# Talking through VH and VL swaps against an IDEAL domain protein

Our target is the IDEAL domain-containing protein from Bacillaceae.

Target sequence: MEFIVKEQDSIKVQCLYYGNKRENMVSGFLQLHYGDIITISNHGKFVFDVGWFIFITINESTKEFVFFRDLEAAIHSKKLESCIDVILDYSLSTFYLDKSLVNRNKELFLSLSNKLSESSFLFHRITNKFPAENQT

Starting antibody, VH and VL: VH: QVQLVQSGAEVKKPGSSVKVSCKASGYTFTDYYMHWVRQAPGQGLEWIGWIDPDDGFTEYNEKFKGKATITADESTNTAYMELSSLRSEDTAVYYCARSEGFGYLDYWGQGTLVTVSS VL: DIQMTQSPSTLSASVGDRVTITCRSSQSLLRFKNINNLEWYQQKPGKAPKLLIYKGSTLASGVPARFSGSGSGTEFTLTISSLQPDDFATYYCFQNYNLPYTFGQGTKVEVK

In silico complex, binder last:
């Protein structure tokens, strides 16, 4: 499942580098940067007394085991958002922008215009990486 | 006592396939990754891929995608590697090795020689 | 892919010599402080490899103290302080920093 980093500052996440138990575990931190595309897999490692580290791919190249709670917190705070949700939100905002012109709602038009301007880079990064599927 | 015992040497013709086994004992099979590494005669070591026996998740060296298929059978504590469409270049000793996490290959099988000749 | 280059490819030595093998990676293997995703393996003819060093400089269990690993980032060294008859073998460095994992081409230590 693909996600994109929306946070303008980086997201700091804990990574597992060695070990499968607390006593042999080696971990550190990784920075996820604005516009990074993160593929979160269904594979992980459980480290006893610590928790789950989830296997992810960053920009289709770098592969890391990242602490589940850090991913969960980033998703909950909208610092990391699913690529599908970004596409849907952008598309819906475009639709309601057109509606706000028809209805002469200046406040809504300006709000949606600002929102679309701010999210434009991420939308185009996703659509350039993952071309639209069938248009049937 | 940790032990990895591999299947015996194989002589194969080009175009055929071979399945090498690696039976684990002396530890909890699903707690450790199993790696496969090859060594052509007189050559160095090449990493093929790994499997997590707990969920069957695999990662491969791109060079071996389509050539090697790694599986594990939790019920028999046995990992497998199948090589397809064999060529003379596939002649090598193939090792299994377990790891704690992503490296630290502390126990190795004895190796399985696969010879591909007409 | 991370390329691992060892030097020398072959080295002739006598029992009691100090032996030094160098491994260079195409990118940094440093993860955290003194933790590098770099390992050293020993292999004798007809035998499986044996783990000597992991995390760049940590000696694996049961490995004699005459073996040591040093270096960080892109350059690493395996040192045998006083070569023993059992140490004539081929040595490989190995990176587990990023997939695919890769070995160096090997360094054969042989009798002078």
């Amino acid at each position: 499942m693909e996600f994109i980093v929306k946070e303008q500052d980086s997201i700091k996440v804990q990574c597992l580098y060695y070990g499968n138990k607390r006593e042999n575990m080696v971990s550190g931190f990784l920075q996820l940067h604005y516009g990074d595309i993160i593929t979160i897999s269904n594979h992980g490692k459980f480290v006893f007394d610590v928790g789950w580290f989830i296997f992810i791919t960053i920009n289709e190249s770098t592969k890391e085991f990242v602490f589940f709670r850090d991913l969960e917190a980033a998703i909950h705070s909208k610092k990391l958002e699913s690529c599908i949700d970004v596409i849907l939100d952008y598309s819906l905002s475009t639709f309601y922008l057109d509606k706000s012109l028809v209805n002469r709602n200046k406040e809504l038009f300006l709000s949606l215009s600002n929102k679309l301007s701010e999210s434009s880079f991420l939308f185009h990064r996703i659509t350039n990486k993952f071309p639209a599927e069938n248009q049937t | 006592q940790v032990q990895l015992v591999q299947s015996g040497a194989e002589v194969k013709k080009p175009g055929s396939s071979v399945k090498v086994s690696c039976k684990a004992s002396g530890y909890t099979f699903t707690d450790y990754y199993m790696h496969w590494v090859r060594q052509a005669p007189g050559q160095g070591l090449e990493w093929i891929g790994w499997i997590d026996p707990d969920d069957g998740f695999t990662e491969y060296n791109e060079k071996f995608k389509g050539k090697a298929t790694i599986t594990a059978d939790e019920s028999t504590n046995t990992a497998y590697m199948e090589l397809s469409s064999l060529r003379s270049e596939d002649t090598a000793v193939y090792y299994c090795a377990r790891s704690e996490g992503f490296g630290y290959l502390d126990y190795w099988g004895q190796g399985t020689l696969v010879t591909v000749s007409s | 892919d991370i390329q691992m280059t060892q030097s020398p490819s072959t080295l002739s030595a006598s029992v009691g010599d100090r032996v030094t093998i160098t491994c260079r990676s195409s990118q940094s293997l440093l993860r955290f402080k003194n933790i590098n995703n770099l390992e050293w393996y020993q292999q004798k003819p007809g035998k499986a490899p044996k783990l000597l060093i992991y995390k760049g400089s940590t000696l694996a269990s049961g490995v004699p103290a005459r073996f040591s690993g040093s270096g960080s980032g892109t350059e690493f060294t395996l040192t045998i302080s006083s070569l023993q008859p059992d140490d004539f073998a081929t040595y490989y460095c190995f990176q587990n920093y990023n997939l695919p994992y890769t070995f160096g081409q090997g360094t054969k230590v042989e009798v002078k």

Every structure and every effect on binding I describe is computed, read from a prediction model's view of the interface, and none of it has been measured.

## VH Phe57→Trp + VL Asn37→Asp

Residues are numbered straight along each chain, and the starting antibody is our first parent sequence. In it, VH Phe57, in CDR-H2, packs against the target's His43 and Phe55. VL Asn37, in CDR-L1, only grazes the target's Tyr18. This design changes both.

Looking at Phe57→Trp plus Asn37→Asp, the predicted binding verdict is strongly unfavorable. The model can't settle on a position for either new side chain, so the contacts say little about why. Tryptophan is bulkier than phenylalanine and may not fit, but the two swaps came together and neither can be blamed alone. The parent sequence stays.

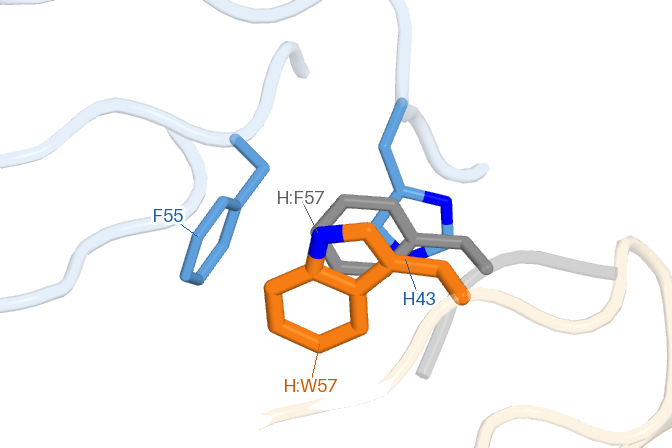
Close-up of VH Phe57→Trp, with the old side chain in gray, the new one in orange, and the target's His43 and Phe55 in blue. Only one of the repeated predictions is pictured each time, with dashes for its possible hydrogen bonds; the discussion ignores those that don't recur across predictions.

## VH Tyr33→Gly

Tyr33 sits in CDR-H1. It hydrogen-bonds to the target's His43 and packs against the target's Lys45. Here it becomes glycine.

On this prediction, Tyr33→Gly would make binding much weaker. The model has no clear placement for the new residue. The likely reason is simple: glycine has no side chain, so it can't replace either the hydrogen bond or the packing. We keep the parent sequence.

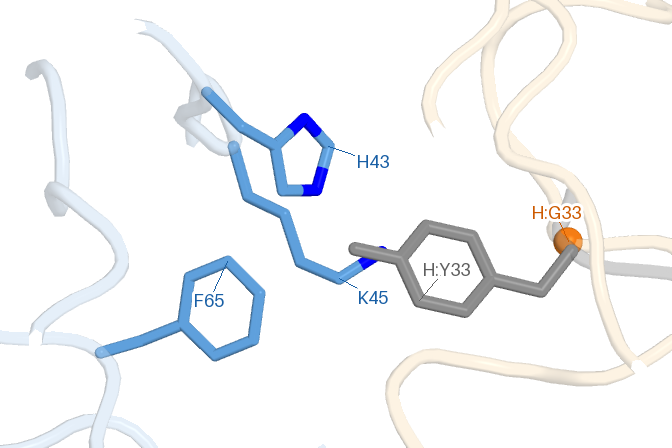
Close-up of VH Tyr33→Gly, with the target's His43, Lys45 and Phe65.

## VL Leu99→Tyr

Now the light chain. Leu99, in CDR-L3, packs against the target's Lys63, and the swap is to tyrosine.

The predicted verdict on Leu99→Tyr is improved binding. Tyr99 still packs on Lys63 and now reaches the target's Phe55 as well. A larger, aromatic side chain probably suits a spot with another aromatic ring close by. This swap is carried forward, so the parent sequence now has VL Tyr99.

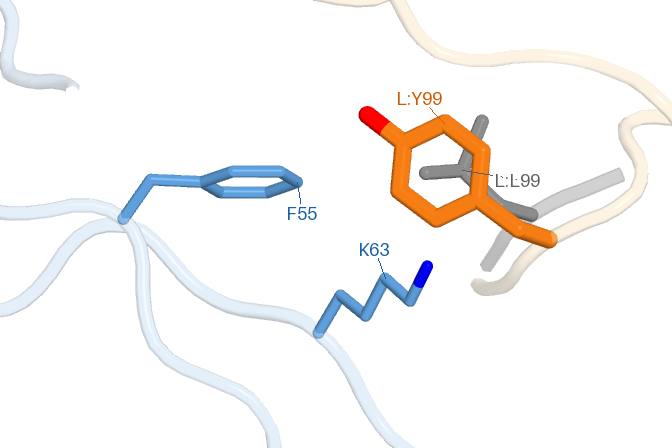
Close-up of VL Leu99→Tyr, with the target's Phe55 and Lys63.

## VH Phe57→Asn

Back to VH Phe57, still packed between the target's His43 and Phe55. This time it becomes asparagine, with nothing else changed.

In this binder, Phe57→Asn is predicted to reduce binding severely. Asn57 keeps its touch on His43 but loses Phe55, and the neighboring VH Trp50 lets go of Phe55 too. Asparagine is small and polar, which probably makes it a poor stand-in for an aromatic ring here. The parent sequence is unchanged.

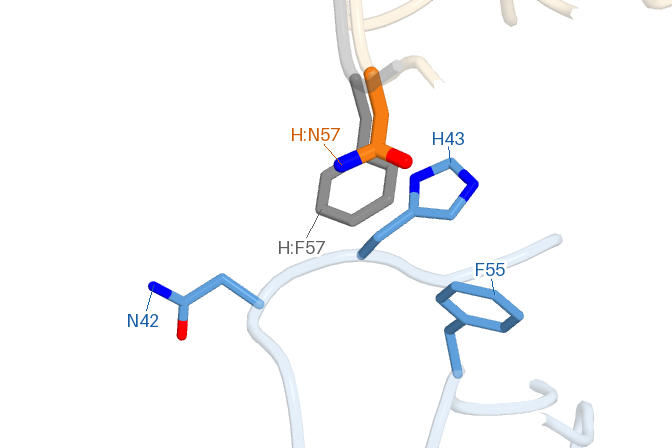
Close-up of VH Phe57→Asn, with the target's Asn42, His43 and Phe55.

## VL Asn98→Thr

Asn98 is in CDR-L3, right beside the new Tyr99. Its side chain hydrogen-bonds to the target's backbone at Ser61 and Lys63. The swap is to threonine.

Looking at Asn98→Thr, the predicted binding verdict is neutral. Thr98 makes no lasting contact with the target, yet the prediction hardly moves. The inference is that those hydrogen bonds add little in this setting. With no gain to carry forward, the parent sequence keeps Asn98.

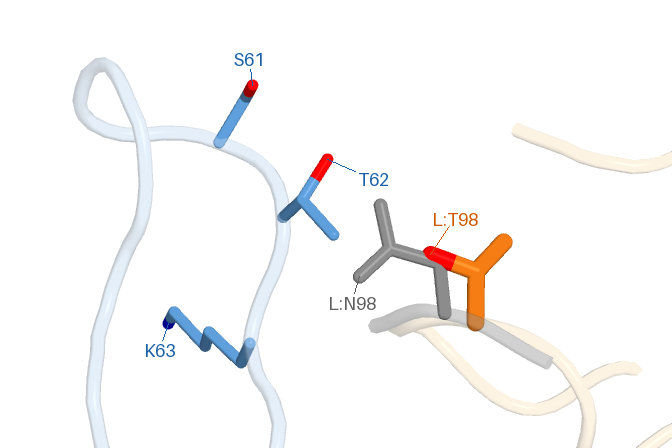
Close-up of VL Asn98→Thr, with the target's Ser61, Thr62 and Lys63.

## VH Asp55→Tyr

Asp55, in CDR-H2, hydrogen-bonds to the target's His43. This design puts tyrosine there.

On this prediction, Asp55→Tyr would make binding much weaker. Tyr55 packs on the target's Trp52 instead. Around it, VH Trp50 moves from the target's Phe55 to His43, while VH Phe57 gives up Phe55 and picks up the target's Asn42. A plausible reading is that the bulky ring disturbs its neighbors, costing the target's Phe55 two aromatic partners. The parent sequence stands.

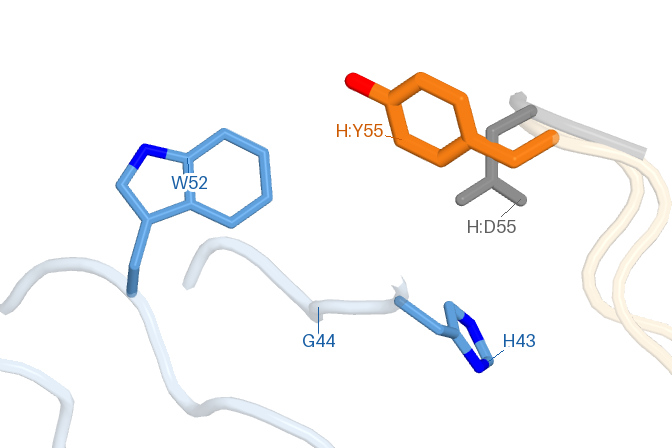
Close-up of VH Asp55→Tyr, with the target's His43, Gly44 and Trp52.

## VH Tyr104→Asn + VL Arg31→Val

One swap in each chain. VH Tyr104, in CDR-H3, packs on the target's Tyr18. VL Arg31, in CDR-L1, packs on the target's Tyr17 and forms a salt bridge with the target's Glu64.

The predicted verdict on Tyr104→Asn plus Arg31→Val is reduced binding. Asn104 still touches Tyr18, and Val31 still touches Tyr17, but the salt bridge is gone. So is a hydrogen bond from VH Glu100 to the target's Asn24. Valine carries no charge to pair with Glu64, which may be part of the cost, though this pair can't tell us how much. Neither swap is kept.

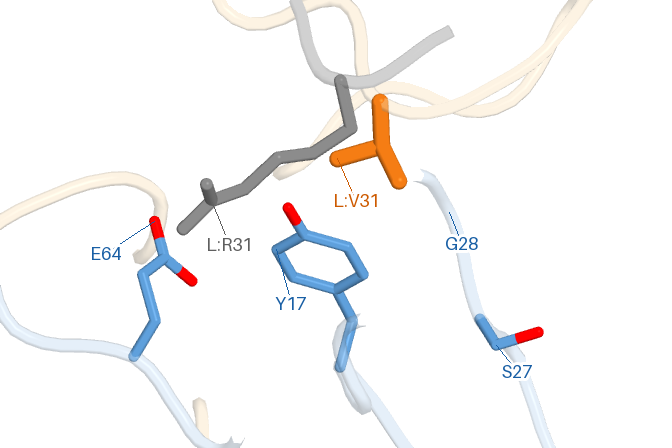
Close-up of VL Arg31→Val, with the target's Tyr17, Ser27, Gly28 and Glu64.

## VH Gly101→Leu + VH Phe102→Met

Two neighbors in CDR-H3. Gly101 has only a marginal contact with the target's Gly19. Phe102 does the work, packing on the target's Leu16, Tyr17, Tyr18, Lys45 and Phe65.

In this binder, Gly101→Leu plus Phe102→Met is predicted to boost binding. Leu101 takes over all five of those target residues, and Met102 holds on to Phe65. Nearby, VH Tyr33 now packs on His43, VH Asp52 forms a salt bridge with Lys45, and VH Glu100 packs on Asn20. Leucine probably helps by offering a hydrophobic side chain where glycine had none, but the credit belongs to the pair. Both swaps join the parent sequence.

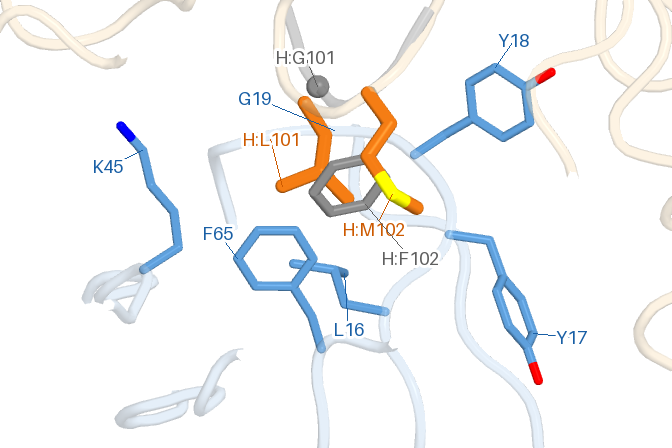
Close-up of VH Gly101→Leu and Phe102→Met, with the target's Leu16, Tyr17, Tyr18, Gly19, Lys45 and Phe65.

## VH Tyr32→Trp + VH Asp52→Glu

Tyr32, in CDR-H1, brushes the target's Asn20 and Lys21. Asp52, in CDR-H2, packs on the target's His43 and holds that salt bridge with Lys45. Both change here.

Looking at Tyr32→Trp plus Asp52→Glu, the predicted binding verdict is unfavorable. Trp32 finds no stable contact. Glu52 stays on His43 but loses the salt bridge, and VL Asn98 drops its contact with the target's Thr62. Glutamate has the same charge as aspartate but is longer, and that difference in size may be what upsets the pairing. The swaps aren't separated, so this stays tentative, and the parent sequence remains.

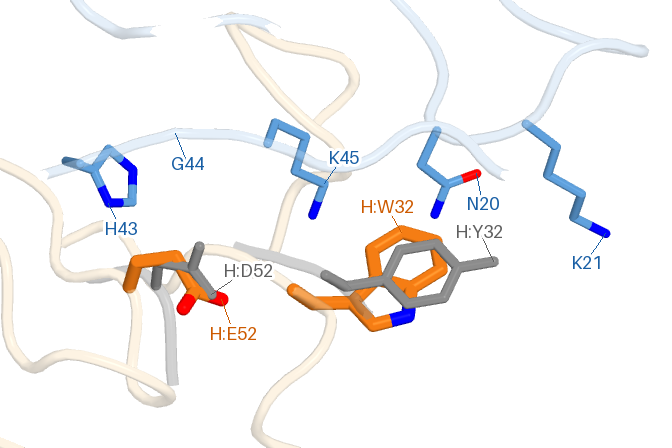
Close-up of VH Tyr32→Trp and Asp52→Glu, with the target's Asn20, Lys21, His43, Gly44 and Lys45.

## VH Tyr33→Pro + VL Phe32→Val

VH Tyr33 now both hydrogen-bonds to and packs on the target's His43, and it packs on Lys45. VL Phe32, in CDR-L1, packs on the target's Gly28 and Phe29. This design swaps the two together.

On this prediction, Tyr33→Pro plus Phe32→Val would make binding much weaker. Pro33 makes no dependable contact, and Val32 shifts to the target's Tyr17. VH Asp52 gains a hydrogen bond to His43, but VH Leu101 loses Tyr17 and Tyr18. Proline has neither tyrosine's aromatic ring nor its hydroxyl, a likely part of the problem, with valine's share unknown. We stay with the parent sequence.

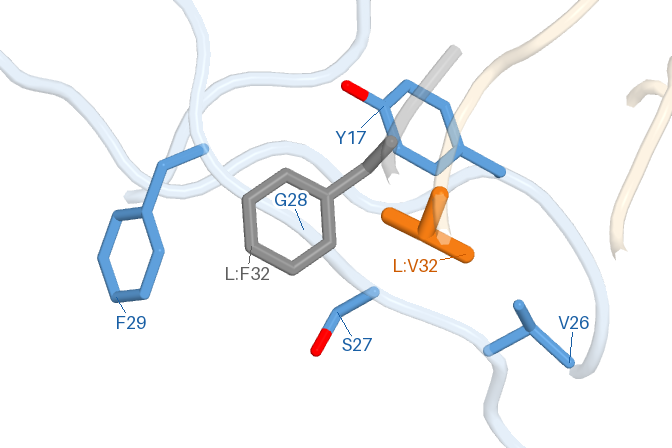
Close-up of VL Phe32→Val, with the target's Tyr17, Val26, Ser27, Gly28 and Phe29.

## VH Asp31→Tyr

Asp31, in CDR-H1, meets the target through its own backbone, which hydrogen-bonds to the target's Asn20. The swap is to tyrosine.

The predicted verdict on Asp31→Tyr is essentially unchanged binding. Tyr31 makes the same backbone hydrogen bond. Since the contact doesn't depend on the side chain, it makes sense that even a large change there matters little. The parent sequence keeps Asp31.

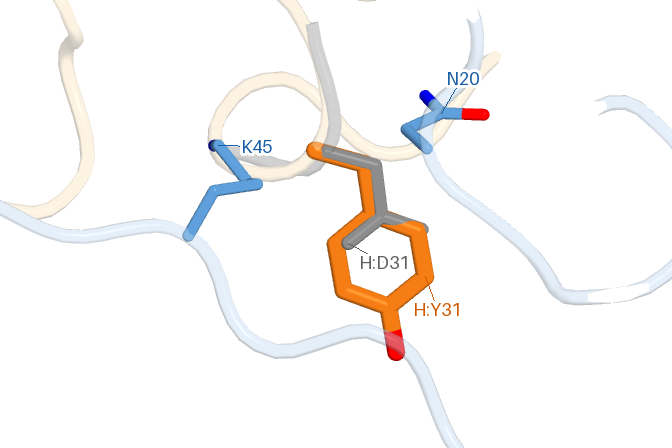
Close-up of VH Asp31→Tyr, with the target's Asn20 and Lys45.

## VH Tyr33→Asn + VH Phe57→Arg

Two familiar positions, changed together. Tyr33 is on the target's His43 and Lys45, and Phe57 is on His43 and Phe55.

In this binder, Tyr33→Asn plus Phe57→Arg is predicted to reduce binding severely. The model places neither new side chain with confidence. Both swaps remove an aromatic ring, and arginine adds a charge, so a poor match to this surface is a reasonable inference. How the loss divides between them is unknown. The parent sequence holds.

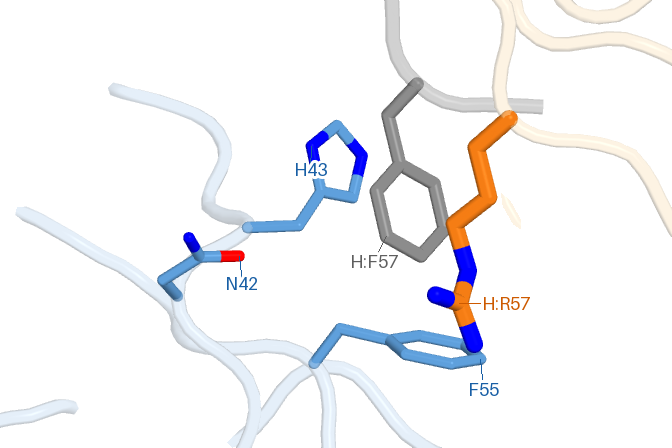
Close-up of VH Phe57→Arg, with the target's Asn42, His43 and Phe55.

## VH Asp55→Gln + VH Leu101→Ile

Asp55 hydrogen-bonds to the target's His43. Leu101 covers the target's Leu16, Tyr17, Tyr18, Lys45 and Phe65. Here they become glutamine and isoleucine.

Looking at Asp55→Gln plus Leu101→Ile, the predicted binding verdict is unfavorable. Gln55 keeps the hydrogen bond and also packs on His43. Ile101 keeps everything except Tyr17. VH Tyr33 gains Phe65, while VL Asn98 loses Thr62. These are small shifts, and they don't clearly explain the drop. Glutamine does lack aspartate's negative charge, which may matter. Neither swap goes forward.

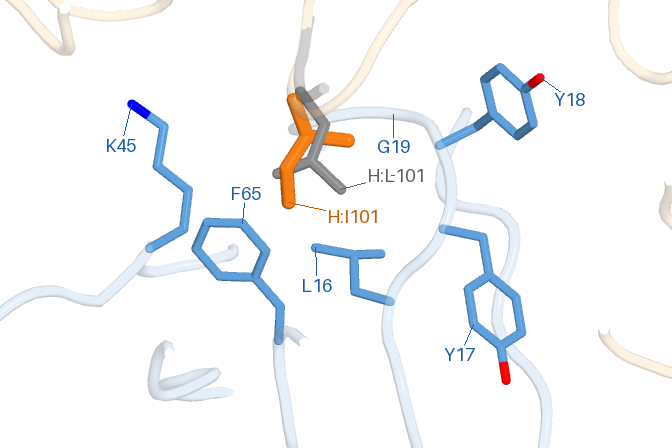
Close-up of VH Leu101→Ile, with the target's Leu16, Tyr17, Tyr18, Gly19, Lys45 and Phe65.

## VL Tyr54→Asn

Tyr54 is a framework residue, outside the CDRs, yet it packs on the target's Tyr18. The swap is to asparagine.

On this prediction, Tyr54→Asn would make binding much weaker. Asn54 makes no lasting contact. Elsewhere, VH Tyr33 stops packing on His43, VH Glu100 leaves Asn20, and VL Phe32 leaves Phe29. Losing a large aromatic side chain beside the target's Tyr18 is the likely cause. The parent sequence keeps Tyr54.

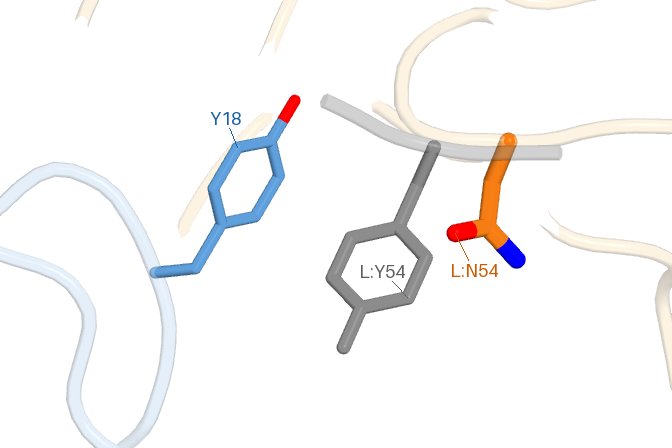
Close-up of VL Tyr54→Asn, with the target's Tyr18.

## VL Ile35→Leu

Ile35, in CDR-L1, packs on the target's Tyr17 and Val26. Leucine replaces it.

The predicted verdict on Ile35→Leu is essentially unchanged binding. Leu35 keeps both contacts and adds Tyr18, while VL Phe32 trades Phe29 for Tyr17 and Ser27. The two side chains are alike in size and both hydrophobic, so a near-tie is unsurprising. Ile35 stays in the parent sequence.

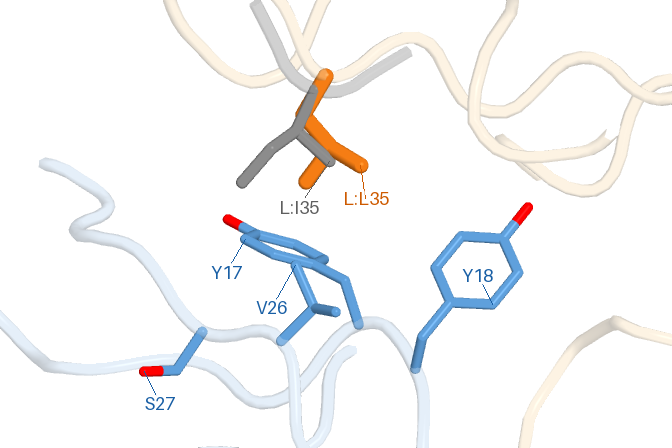
Close-up of VL Ile35→Leu, with the target's Tyr17, Tyr18, Val26 and Ser27.

## VH Asp31→Gln + VH Trp50→Phe

Asp31 still offers its backbone to the target's Asn20. Trp50, in CDR-H2, packs on the target's Phe55. Both are swapped.

In this binder, Asp31→Gln plus Trp50→Phe is predicted to leave binding about the same. Gln31 keeps the backbone hydrogen bond, but Phe50 has no stable contact. VH Glu59 loses Phe55 and its salt bridge with Lys63. On the other side, VH Tyr32 packs on Asn20, and the side chain of VH Glu100 hydrogen-bonds to the backbone of Gly19. Perhaps gains offset losses, but the contacts don't settle it. The parent sequence stays put.

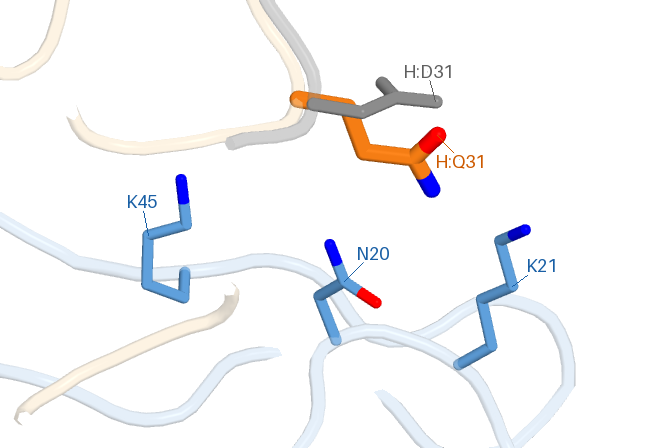
Close-up of VH Asp31→Gln, with the target's Asn20, Lys21 and Lys45.

## VH Leu101→Ile + VL Phe32→Pro

Leu101 again, with its five target residues, now alongside VL Phe32, which packs on the target's Gly28 and Phe29.

Looking at Leu101→Ile plus Phe32→Pro, the predicted binding verdict is unfavorable. Ile101 keeps only Lys45 and Phe65, and Pro32 moves to Tyr17 and Ser27. VH Asp31 loses its backbone hydrogen bond, VH Trp50 leaves Phe55, and VH Glu100 leaves Gly19. Proline lacks phenylalanine's aromatic ring, which may contribute, but the shares can't be divided. The parent sequence is kept.

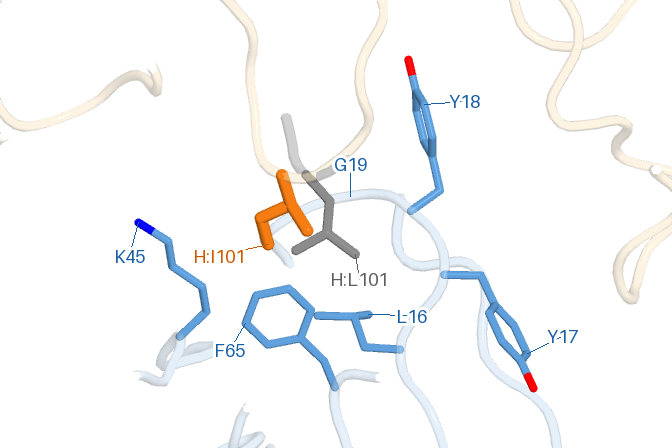
Close-up of VH Leu101→Ile, with the target's Leu16, Tyr17, Tyr18, Gly19, Lys45 and Phe65.

## The best design

The best design is therefore the starting antibody with VL Leu99→Tyr, VH Gly101→Leu and VH Phe102→Met. It is predicted to bind far better than the start.

Best design, VH and VL: VH: QVQLVQSGAEVKKPGSSVKVSCKASGYTFTDYYMHWVRQAPGQGLEWIGWIDPDDGFTEYNEKFKGKATITADESTNTAYMELSSLRSEDTAVYYCARSELMGYLDYWGQGTLVTVSS VL: DIQMTQSPSTLSASVGDRVTITCRSSQSLLRFKNINNLEWYQQKPGKAPKLLIYKGSTLASGVPARFSGSGSGTEFTLTISSLQPDDFATYYCFQNYNYPYTFGQGTKVEVK

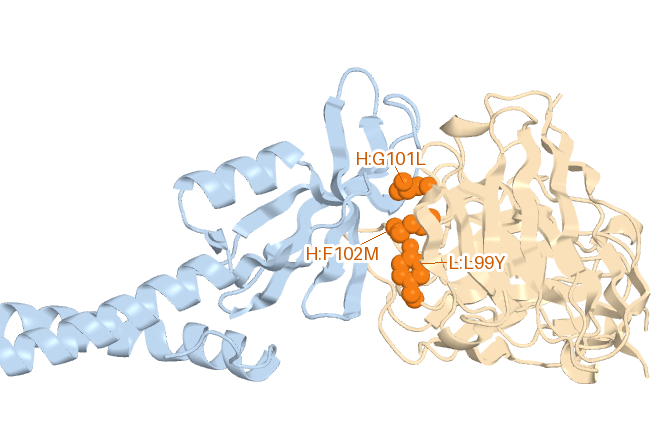
The whole final complex, with the target in pale blue, the binder in pale orange, and the side chains that differ from the start as orange spheres.

## What this target wants from a binder

The predictions favor aromatic side chains at a few key places. VH Phe57 belongs against the target's His43 and Phe55: asparagine alone is very costly, and tryptophan and arginine fare badly in pairs. VH Tyr33 matters at His43 and Lys45, where glycine alone is very costly. VL Tyr54 is needed beside Tyr18, and VL Tyr99 improves on leucine near Phe55 and Lys63.

In CDR-H3, they favor hydrophobic Leu101 with Met102, credited as a pair. Isoleucine at 101 appears only in losing pairs, so leucine's edge over it is likely, not proven.

For polar contacts, VH Asp55 is the choice at His43, and a bulky tyrosine there is one to avoid. Keeping VH Asp52 near Lys45 and VL Arg31 near Glu64 looks sensible, though both were tested only in pairs.

Some positions look forgiving: VH 31, which works through its backbone, VL 98, and VL 35 if it stays hydrophobic. Above all, the predictions advise against putting small or polar residues where the aromatic ones sit.